Our target was gamma-glutamylcyclotransferase from Myxinidae.

The target's sequence: MAAENTFLYFAFGSNLLRERLQMTCPSAYKVAIGRIKDYCLGFSSFSGTRNQWNGGTATILSSAGVEVWGVVWCISNNEEECLNIQEGVHKGQYSMVEVAVELDKSEPTILHCKSFKMNHFEPSYPSPQYAKVLLLGAERNALPPHYLHTLQSIKTNGSKAPVPIWDKLQSILRQSNPTTAP

The starting minibinder: SADDLARKIIKVLKKRNVKPEDLADSFFDLFMKFVIDDDDDDDDDDDLFILYMFAMALNIVLDYFKIPKKDREKIKKKLYKKADETGLFELFPQ

This is the structural model for those sequences.
């Protein structure tokens, strides 16, 4: 599945949106959508520190009988460090984990992908802008309708503070004028 | 480009005969000089582009000097600490 000198990455947060992920990993391309079992989606802060999203960011938490849907991306190895830095691995915010992703295909296939898990869960609502990016990415990749329904109910912190990365993404999205079929 | 940046940094590191134990500090200073202190009016560069350039150029430099894998981890740890202290990357994790 992955080409030589590449790795597989399972995204479940803002990196569900291709344009967002490609800002640091331009080589990224979609392999499939899939799920990881016995995890649930959560939103966490990092020791109360601010970030450009102005809110909690996605993580996965062990949760028997629950699942998280996302996208499997293929990325060039030389961009792995960009991804690690973006995830704050150097600061101890997230750590790389290997997850078994069950692909959404007629014959079930499991891919072992890199993903990222927050080291210390500190519950924190995401900003409205973060939730919008997450939902847009999920919709554009056609994650299952029942999962989209749960994402639509995410409570946010209601922050109205500017989110520069959201403004940048809106500009990028307007230029490409991508179409979604809601 | 990351290749062009890496070549400029390598040229200076060779001229100064920089040792592996000093590579992190020297790379960081040169990166800041060539990318941040540059008077280029293309200041639409955001934290993500700077992050990309930093990571890509670093890999090329480490490959050029044939730095062993475990020594690369030491260099990266020091570099990322310096980046945090200066706010070089304002991160927005997943």
């Amino acid at each position: 599945m992955a080409a030589e000198n590449t790795f597989l990455y399972f995204a479940f947060g803002s990196n569900l949106l291709r344009e967002r992920l490609q800002m640091t990993c331009p080589s990224a391309y979609k392999v499939a959508i899939g799920r990881i079992k016995d995890y649930c989606l959560g939103f966490s802060s990092f020791s109360g520190t601010r970030n450009q999203w102005n809110g909690g960011t996605a993580t996965i938490l062990s949760s028997a009988g629950v699942e998280v849907w996302g996208v499997v991306w293929c990325i060039s190895n030389n961009e792995e460090e960009c991804l690690n830095i973006q995830e704050g691995v150097h600061k101890g915010q997230y750590s790389m984990v290997e997850v078994a992703v069950e692909l959404d295909k007629s014959e079930p296939t499991i891919l072992h992908c890199k993903s990222f898990k927050m080291n210390h869960f500190e519950p924190s609502y995401p900003s409205p802008q973060y939730a919008k990016v997450l939902l847009l990415g999920a919709e554009r990749n056609a994650l299952p309708p029942h999962y989209l329904h749960t994402l639509q109910s995410i409570k946010t912190n209601g922050s109205k503070a500017p989110v520069p990365i959201w403004d940048k993404l809106q500009s990028i999205l307007r230029q490409s004028n991508p179409t979604t079929a809601p | 480009s990351a290749d062009d940046l890496a070549r400029k940094i390598i040229k200076v590191l060779k001229k100064r005969n920089v040792k592996p134990e000093d590579l992190a500090d020297s790379f960081f200073d040169l990166f800041m000089k060539f990318v941040i202190d540059d008077d280029d009016d293309d200041d639409d560069d955001d934290d993500l582009f700077i992050l990309y350039m930093f990571a890509m150029a670093l890999n090329i430099v480490l490959d050029y000097f044939k730095i062993p894998k475990k020594d690369r981890e030491k260099i990266k740890k020091k570099l990322y600490k310096k980046a945090d202290e200066t706010g070089l990357f304002e991160l927005f994790p997943q």

Every structure and every effect on binding here was predicted by computer, not measured.

## Positions 52 and 55

We begin with serine in place of the binder's Tyr52 and tryptophan in place of Ala55. The tyrosine had rested against the target's Pro26, Glu79 and Cys82, the alanine against Glu81 and Cys82. Predicted binding fell sharply, and the candidate could not be placed reliably. Losing a broad ring or crowding a tight spot could each explain that.

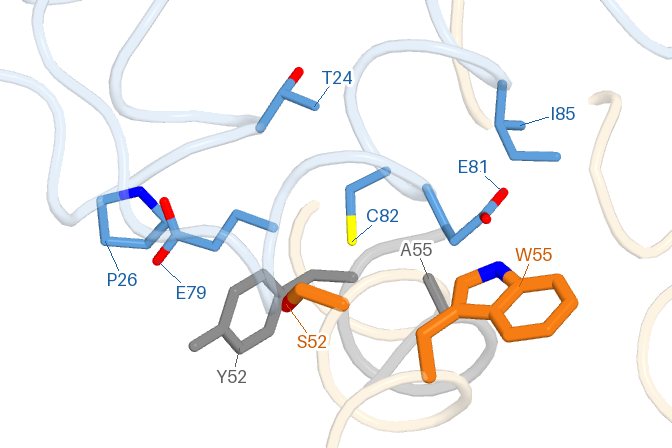
Serine 52 and tryptophan 55 near target Pro26, Glu81 and Cys82, with old side chains gray, new ones orange and target residues blue. Each close-up shows one of several predicted models, with close polar atoms joined by dashes; a bond that most other predictions lack is treated as absent in the text.

## Position 51

Next came arginine in place of Leu51, which lay against the target's Ile85 and Gln86. Carrying it, the binder was predicted to bind far worse than the parent. No dependable complex emerged, probably because a long, charged side chain suited this greasy contact poorly.

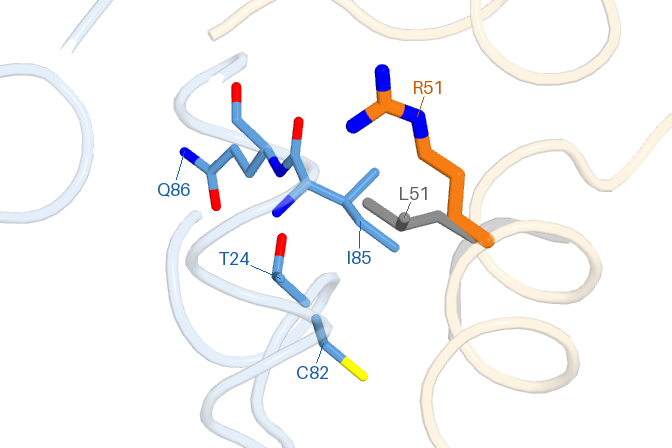
Arginine 51 with target Ile85 and Gln86.

## Positions 48 and 90

This candidate had phenylalanine in place of Leu48, which touched the target's Met23, Thr24 and Ile165, and threonine in place of Glu90, which hydrogen-bonded to target Gln52. Computed affinity was higher, and it became the parent.

Phe48 met Met23 and Ile165, while Thr90 leaned on Gln52. Hydrogen bonds to Gln52 from both position 90 and the binder's Asp47 disappeared. Perhaps the ring covered the hydrophobic patch better, though neither replacement was tested alone.

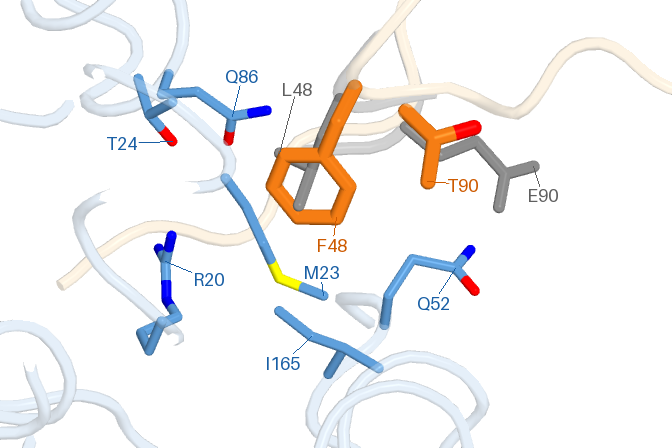
Phenylalanine 48 and threonine 90 with target Met23, Gln52 and Ile165.

## Positions 84 and 91

Then we had asparagine in place of Asp84, which hydrogen-bonded to the target's His90 and touched its Lys91, and arginine in place of Leu91, which met target Ile85 and Lys91. In predicted binding, this was a large step backward, with no trustworthy arrangement. Both replacements made the binder more positive beside a lysine, a plausible source of trouble.

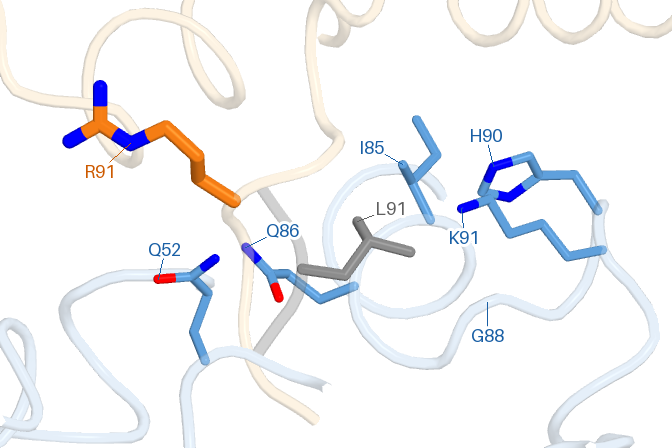
Arginine 91, laid onto the parent's pose, near target Ile85 and Lys91.

## Positions 89 and 91

Now consider leucine in place of Phe89 and valine in place of Leu91. Both old residues touched the target's Ile85, and Leu91 also reached its Lys91. With these, the modelled binder gripped the target better, and both were carried forward.

Leu89 kept Ile85, and Val91 met target Gly88 and Lys91. The binder's Phe48 and Leu51 gained target Thr24, and Leu51 also gained Cys82, although binder Phe92 lost target Trp53. Smaller loop residues may have let the neighboring helix settle closer.

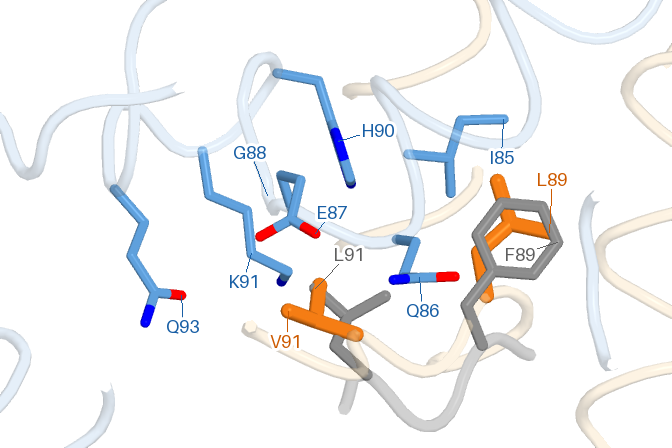
Leucine 89 and valine 91 with target Ile85, Gly88 and Lys91.

## Positions 48 and 94

Here it was valine in place of Phe48 and valine in place of Gln94. The ring covered the target's Met23, Thr24, Ile165 and Lys168. The terminal glutamine hydrogen-bonded, through side chain or backbone, to target Tyr9, Ser14, Glu87, Phe116 and Tyr130.

The short version was much weaker predicted binding, with no convincing complex. Valine offered less surface than phenylalanine and lacked glutamine's side-chain hydrogen bonds, so either replacement might have been responsible.

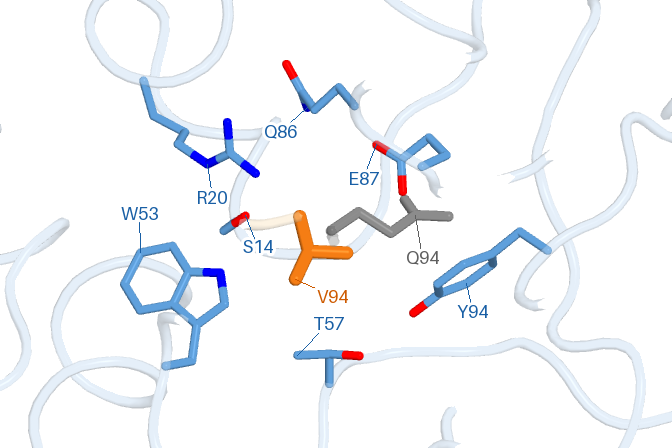
Valine 94, laid onto the parent's pose, among target Ser14, Glu87 and Tyr94.

## Positions 56 and 92

Take valine in place of Met56, which touched the target's Asn78 and Cys82, and leucine in place of Phe92, which lay against target Gln52 and Ile165. Predicted binding was reduced.

Val56 only grazed its partners, while Leu92 kept the ring's contacts and added some. The binder's Phe48 and Leu51 lost target Thr24, and its Tyr52 lost Cys82. Valine's shorter reach may have loosened the helix, though the leucine could have contributed.

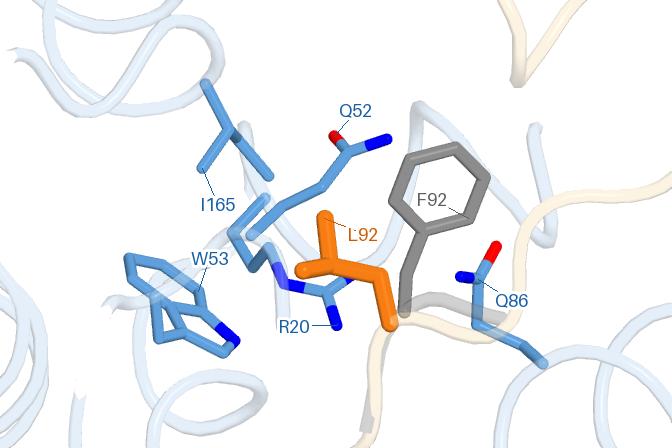
Leucine 92 with target Arg20, Gln52, Trp53 and Ile165.

## Positions 55 and 84

The next candidate put aspartate in place of Ala55, which sat against the target's Glu81 and Cys82, and glycine in place of Asp84, by then salt-bridged to target Lys91. It was predicted to bind far worse than the parent and found no reliable seat. It may have suffered both from an acid beside Glu81 and from losing the salt bridge.

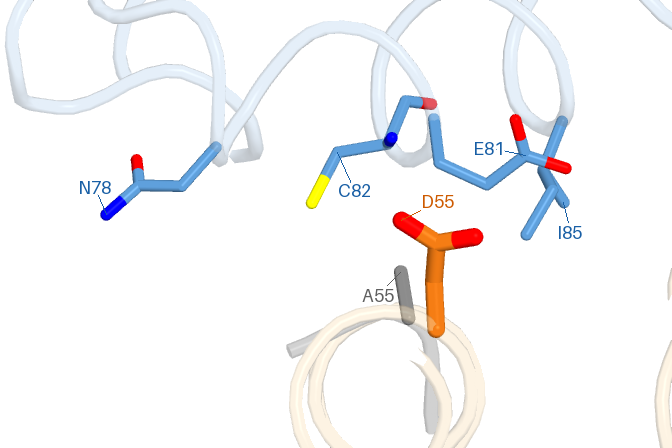
Aspartate 55, laid onto the parent's pose, near target Glu81 and Cys82.

## Position 55

What about glycine in place of Ala55, removing the methyl group that met the target's Glu81 and Cys82? Computed affinity was much higher, and this candidate became the parent.

Gly55 only brushed target Glu81, Cys82 and Ile85. The binder's Met56 gained target Glu79, its Asn59 lost a hydrogen bond to target Asn78, and its Asp84 kept only the salt bridge to Lys91. Glycine usually destabilizes helices, but here it may have let two helices nestle together. That would also fit the losses in candidates with tryptophan or aspartate here.

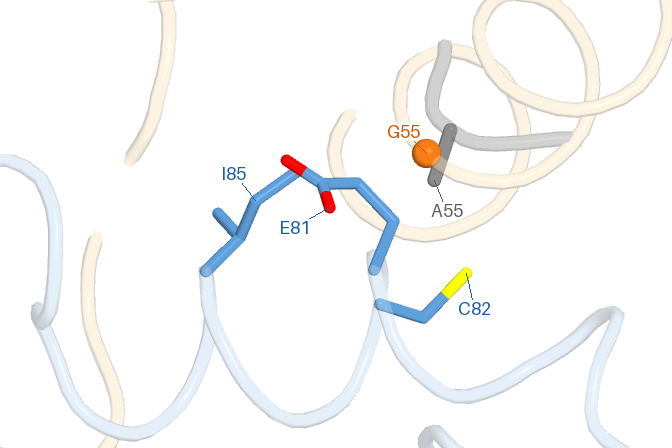
Glycine 55 facing target Glu81, Cys82 and Ile85.

## Position 84

Then came serine in place of Asp84, the salt-bridge partner of the target's Lys91. For predicted binding, this was a major setback, leaving the binder's placement uncertain. This single replacement suggested that the negative charge mattered, consistent with the candidates carrying asparagine or glycine here.

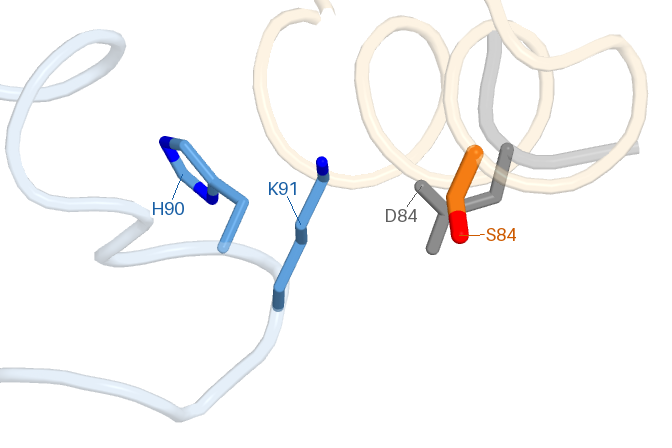
Serine 84 near target His90 and Lys91.

## Positions 54 and 92

We move to leucine in place of Phe54, which skimmed the target's Ile85, and tyrosine in place of Phe92, which touched target Gln52 and Ile165 and made backbone hydrogen bonds to Arg20 and Gln86. The modelled grip was worse.

Leu54 made no lasting contact. Tyr92 gained Trp53 and a hydrogen bond to Ile165's backbone, but lost the bond to Gln86. The binder also lost Asp84's salt bridge and its contacts from Phe48 and Leu51 to target Thr24. Accommodating the hydroxyl may have shifted the binder at a net cost.

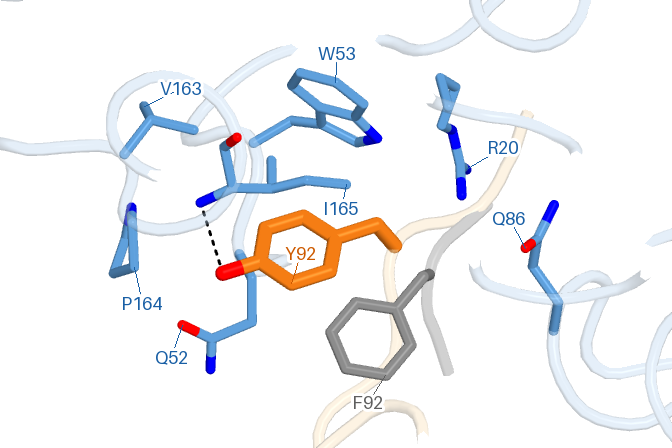
Tyrosine 92 with target Arg20, Trp53, Gln86 and Ile165.

## Positions 58 and 94

This candidate carried phenylalanine in place of Leu58, which hardly reached the target's Glu81, and arginine in place of Gln94, with its web of hydrogen bonds. In short, much poorer binding was predicted, with no credible complex. Arginine may have been too long for the glutamine's niche, though the added ring could also have interfered.

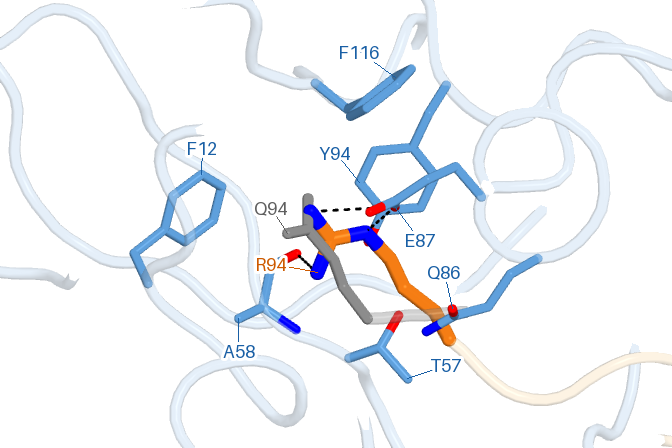
Arginine 94 among target Phe12, Glu87, Tyr94 and Phe116.

## Positions 54 and 89

Next we had leucine in place of Phe54 and phenylalanine in place of Leu89. The target's Ile85 had been lightly touched by the first old residue and more firmly by the second. Predicted binding dropped steeply.

Phe89 still met Ile85, while Leu54 made no stable contact. The binder's Val91 and Pro93 gained target Gln86 and Gln93, respectively, but its Phe48 and Leu51 lost Thr24, and its Tyr52 lost Cys82. The bulkier loop residue may have nudged the helix away, although these contacts hardly explained so large a loss.

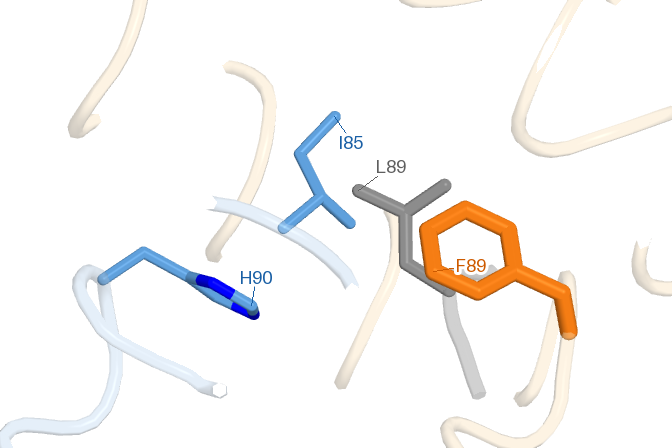
Phenylalanine 89 with target Ile85 and His90.

## Position 33

Consider glutamate in place of Lys33, which had no persistent contact with the target. The candidate was predicted to bind much like the parent and was not kept. Glu33 also stayed clear of the target, presumably why reversing the charge mattered little.

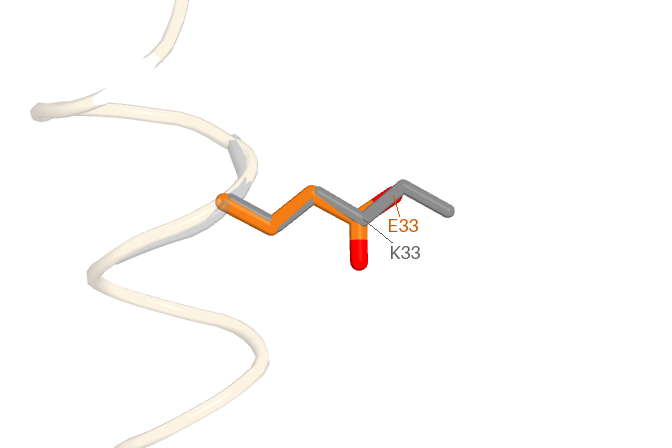
Glutamate 33, with no target residue close enough to draw.

## Positions 48 and 51

Here we had leucine in place of Phe48, which covered the target's Met23, Thr24 and Ile165, and phenylalanine in place of Leu51, which met target Thr24, Cys82, Ile85 and Gln86. Computed affinity was far lower, and no dependable arrangement appeared. Since the starting design had tolerated Leu48, crowding by the ring at 51 seemed the likelier cause.

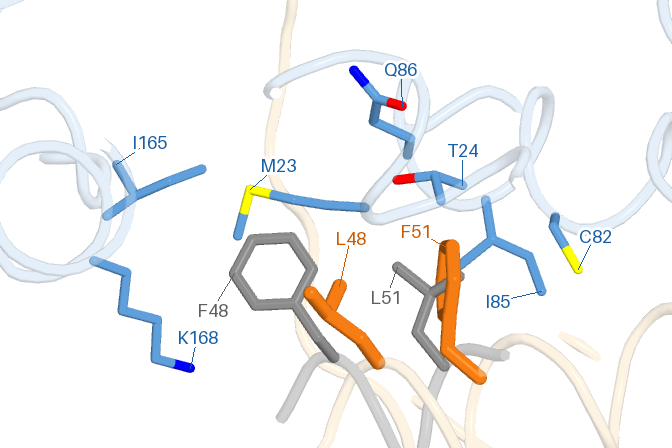
Leucine 48 and phenylalanine 51 near target Met23, Thr24, Cys82 and Ile85.

## Positions 48 and 92

This candidate put methionine in place of Phe48, on the target's Met23, Thr24 and Ile165, and tyrosine in place of Phe92, beside target Gln52 and Ile165. In predicted binding, it was a step backward.

Met48 lost Thr24, and Tyr92 again gained Trp53 while losing the backbone bond to Gln86. The binder's Tyr52 and Val91 lost target Cys82 and Gly88, respectively. Both tyrosine candidates fared worse, hinting that the hydroxyl fitted poorly, though neither isolated it.

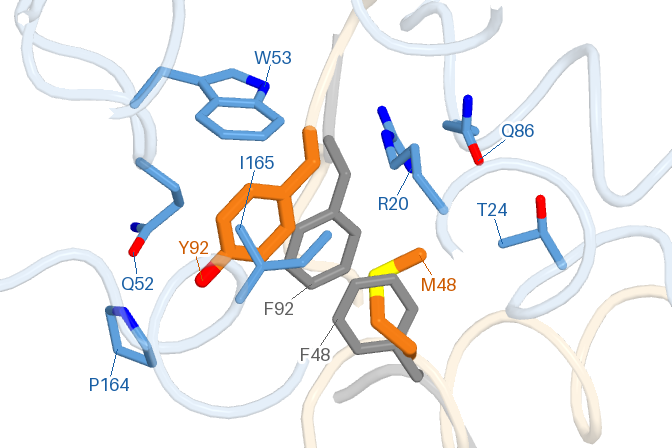
Methionine 48 and tyrosine 92 with target Thr24, Trp53, Gln86 and Ile165.

## What this target wants

The best design carried Phe48, Gly55, Leu89, Thr90 and Val91, and was predicted to bind far better than the starting one.

Its sequence: SADDLARKIIKVLKKRNVKPEDLADSFFDLFMKFVIDDDDDDDDDDDFFILYMFGMALNIVLDYFKIPKKDREKIKKKLYKKADETGLLTVFPQ

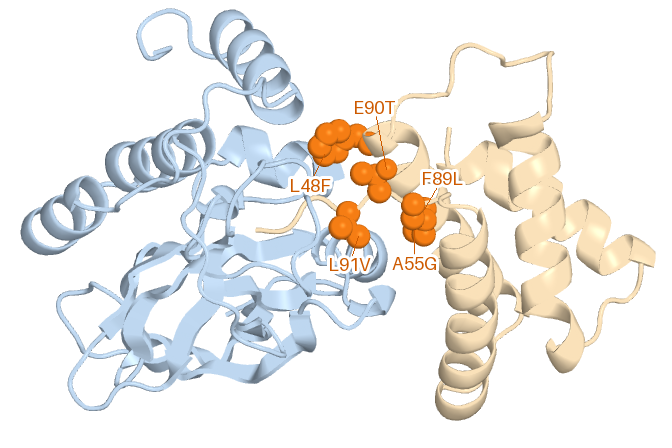
The final complex, with the target pale blue, the binder pale orange and the changed side chains as orange spheres.

The predictions favored a close-fitting, largely hydrophobic binder helix: phenylalanine at 48 over target Met23, Thr24 and Ile165, leucine at 51 against Cys82 and Ile85, and glycine at 55 facing Glu81 and Cys82. The binder's Tyr52 and Met56 completed that face.

Around it, they favored an acid at binder position 84 for target Lys91. Binder Asp46 and Lys76 also formed salt bridges, to target Lys168 and Glu81, but were never varied. In the tail, the preferred combination was compact Leu89, Thr90 and Val91, then Phe92 against target Gln52 and Ile165, Pro93 against Trp53, and Gln94 with its hydrogen bonds.

The predictions argued against charge or bulk at binder positions 51 and 55, neutralizing Asp84, and replacing Gln94. The firmest lessons came from single replacements: avoid arginine at 51, keep the aspartate at 84, and leave room at 55.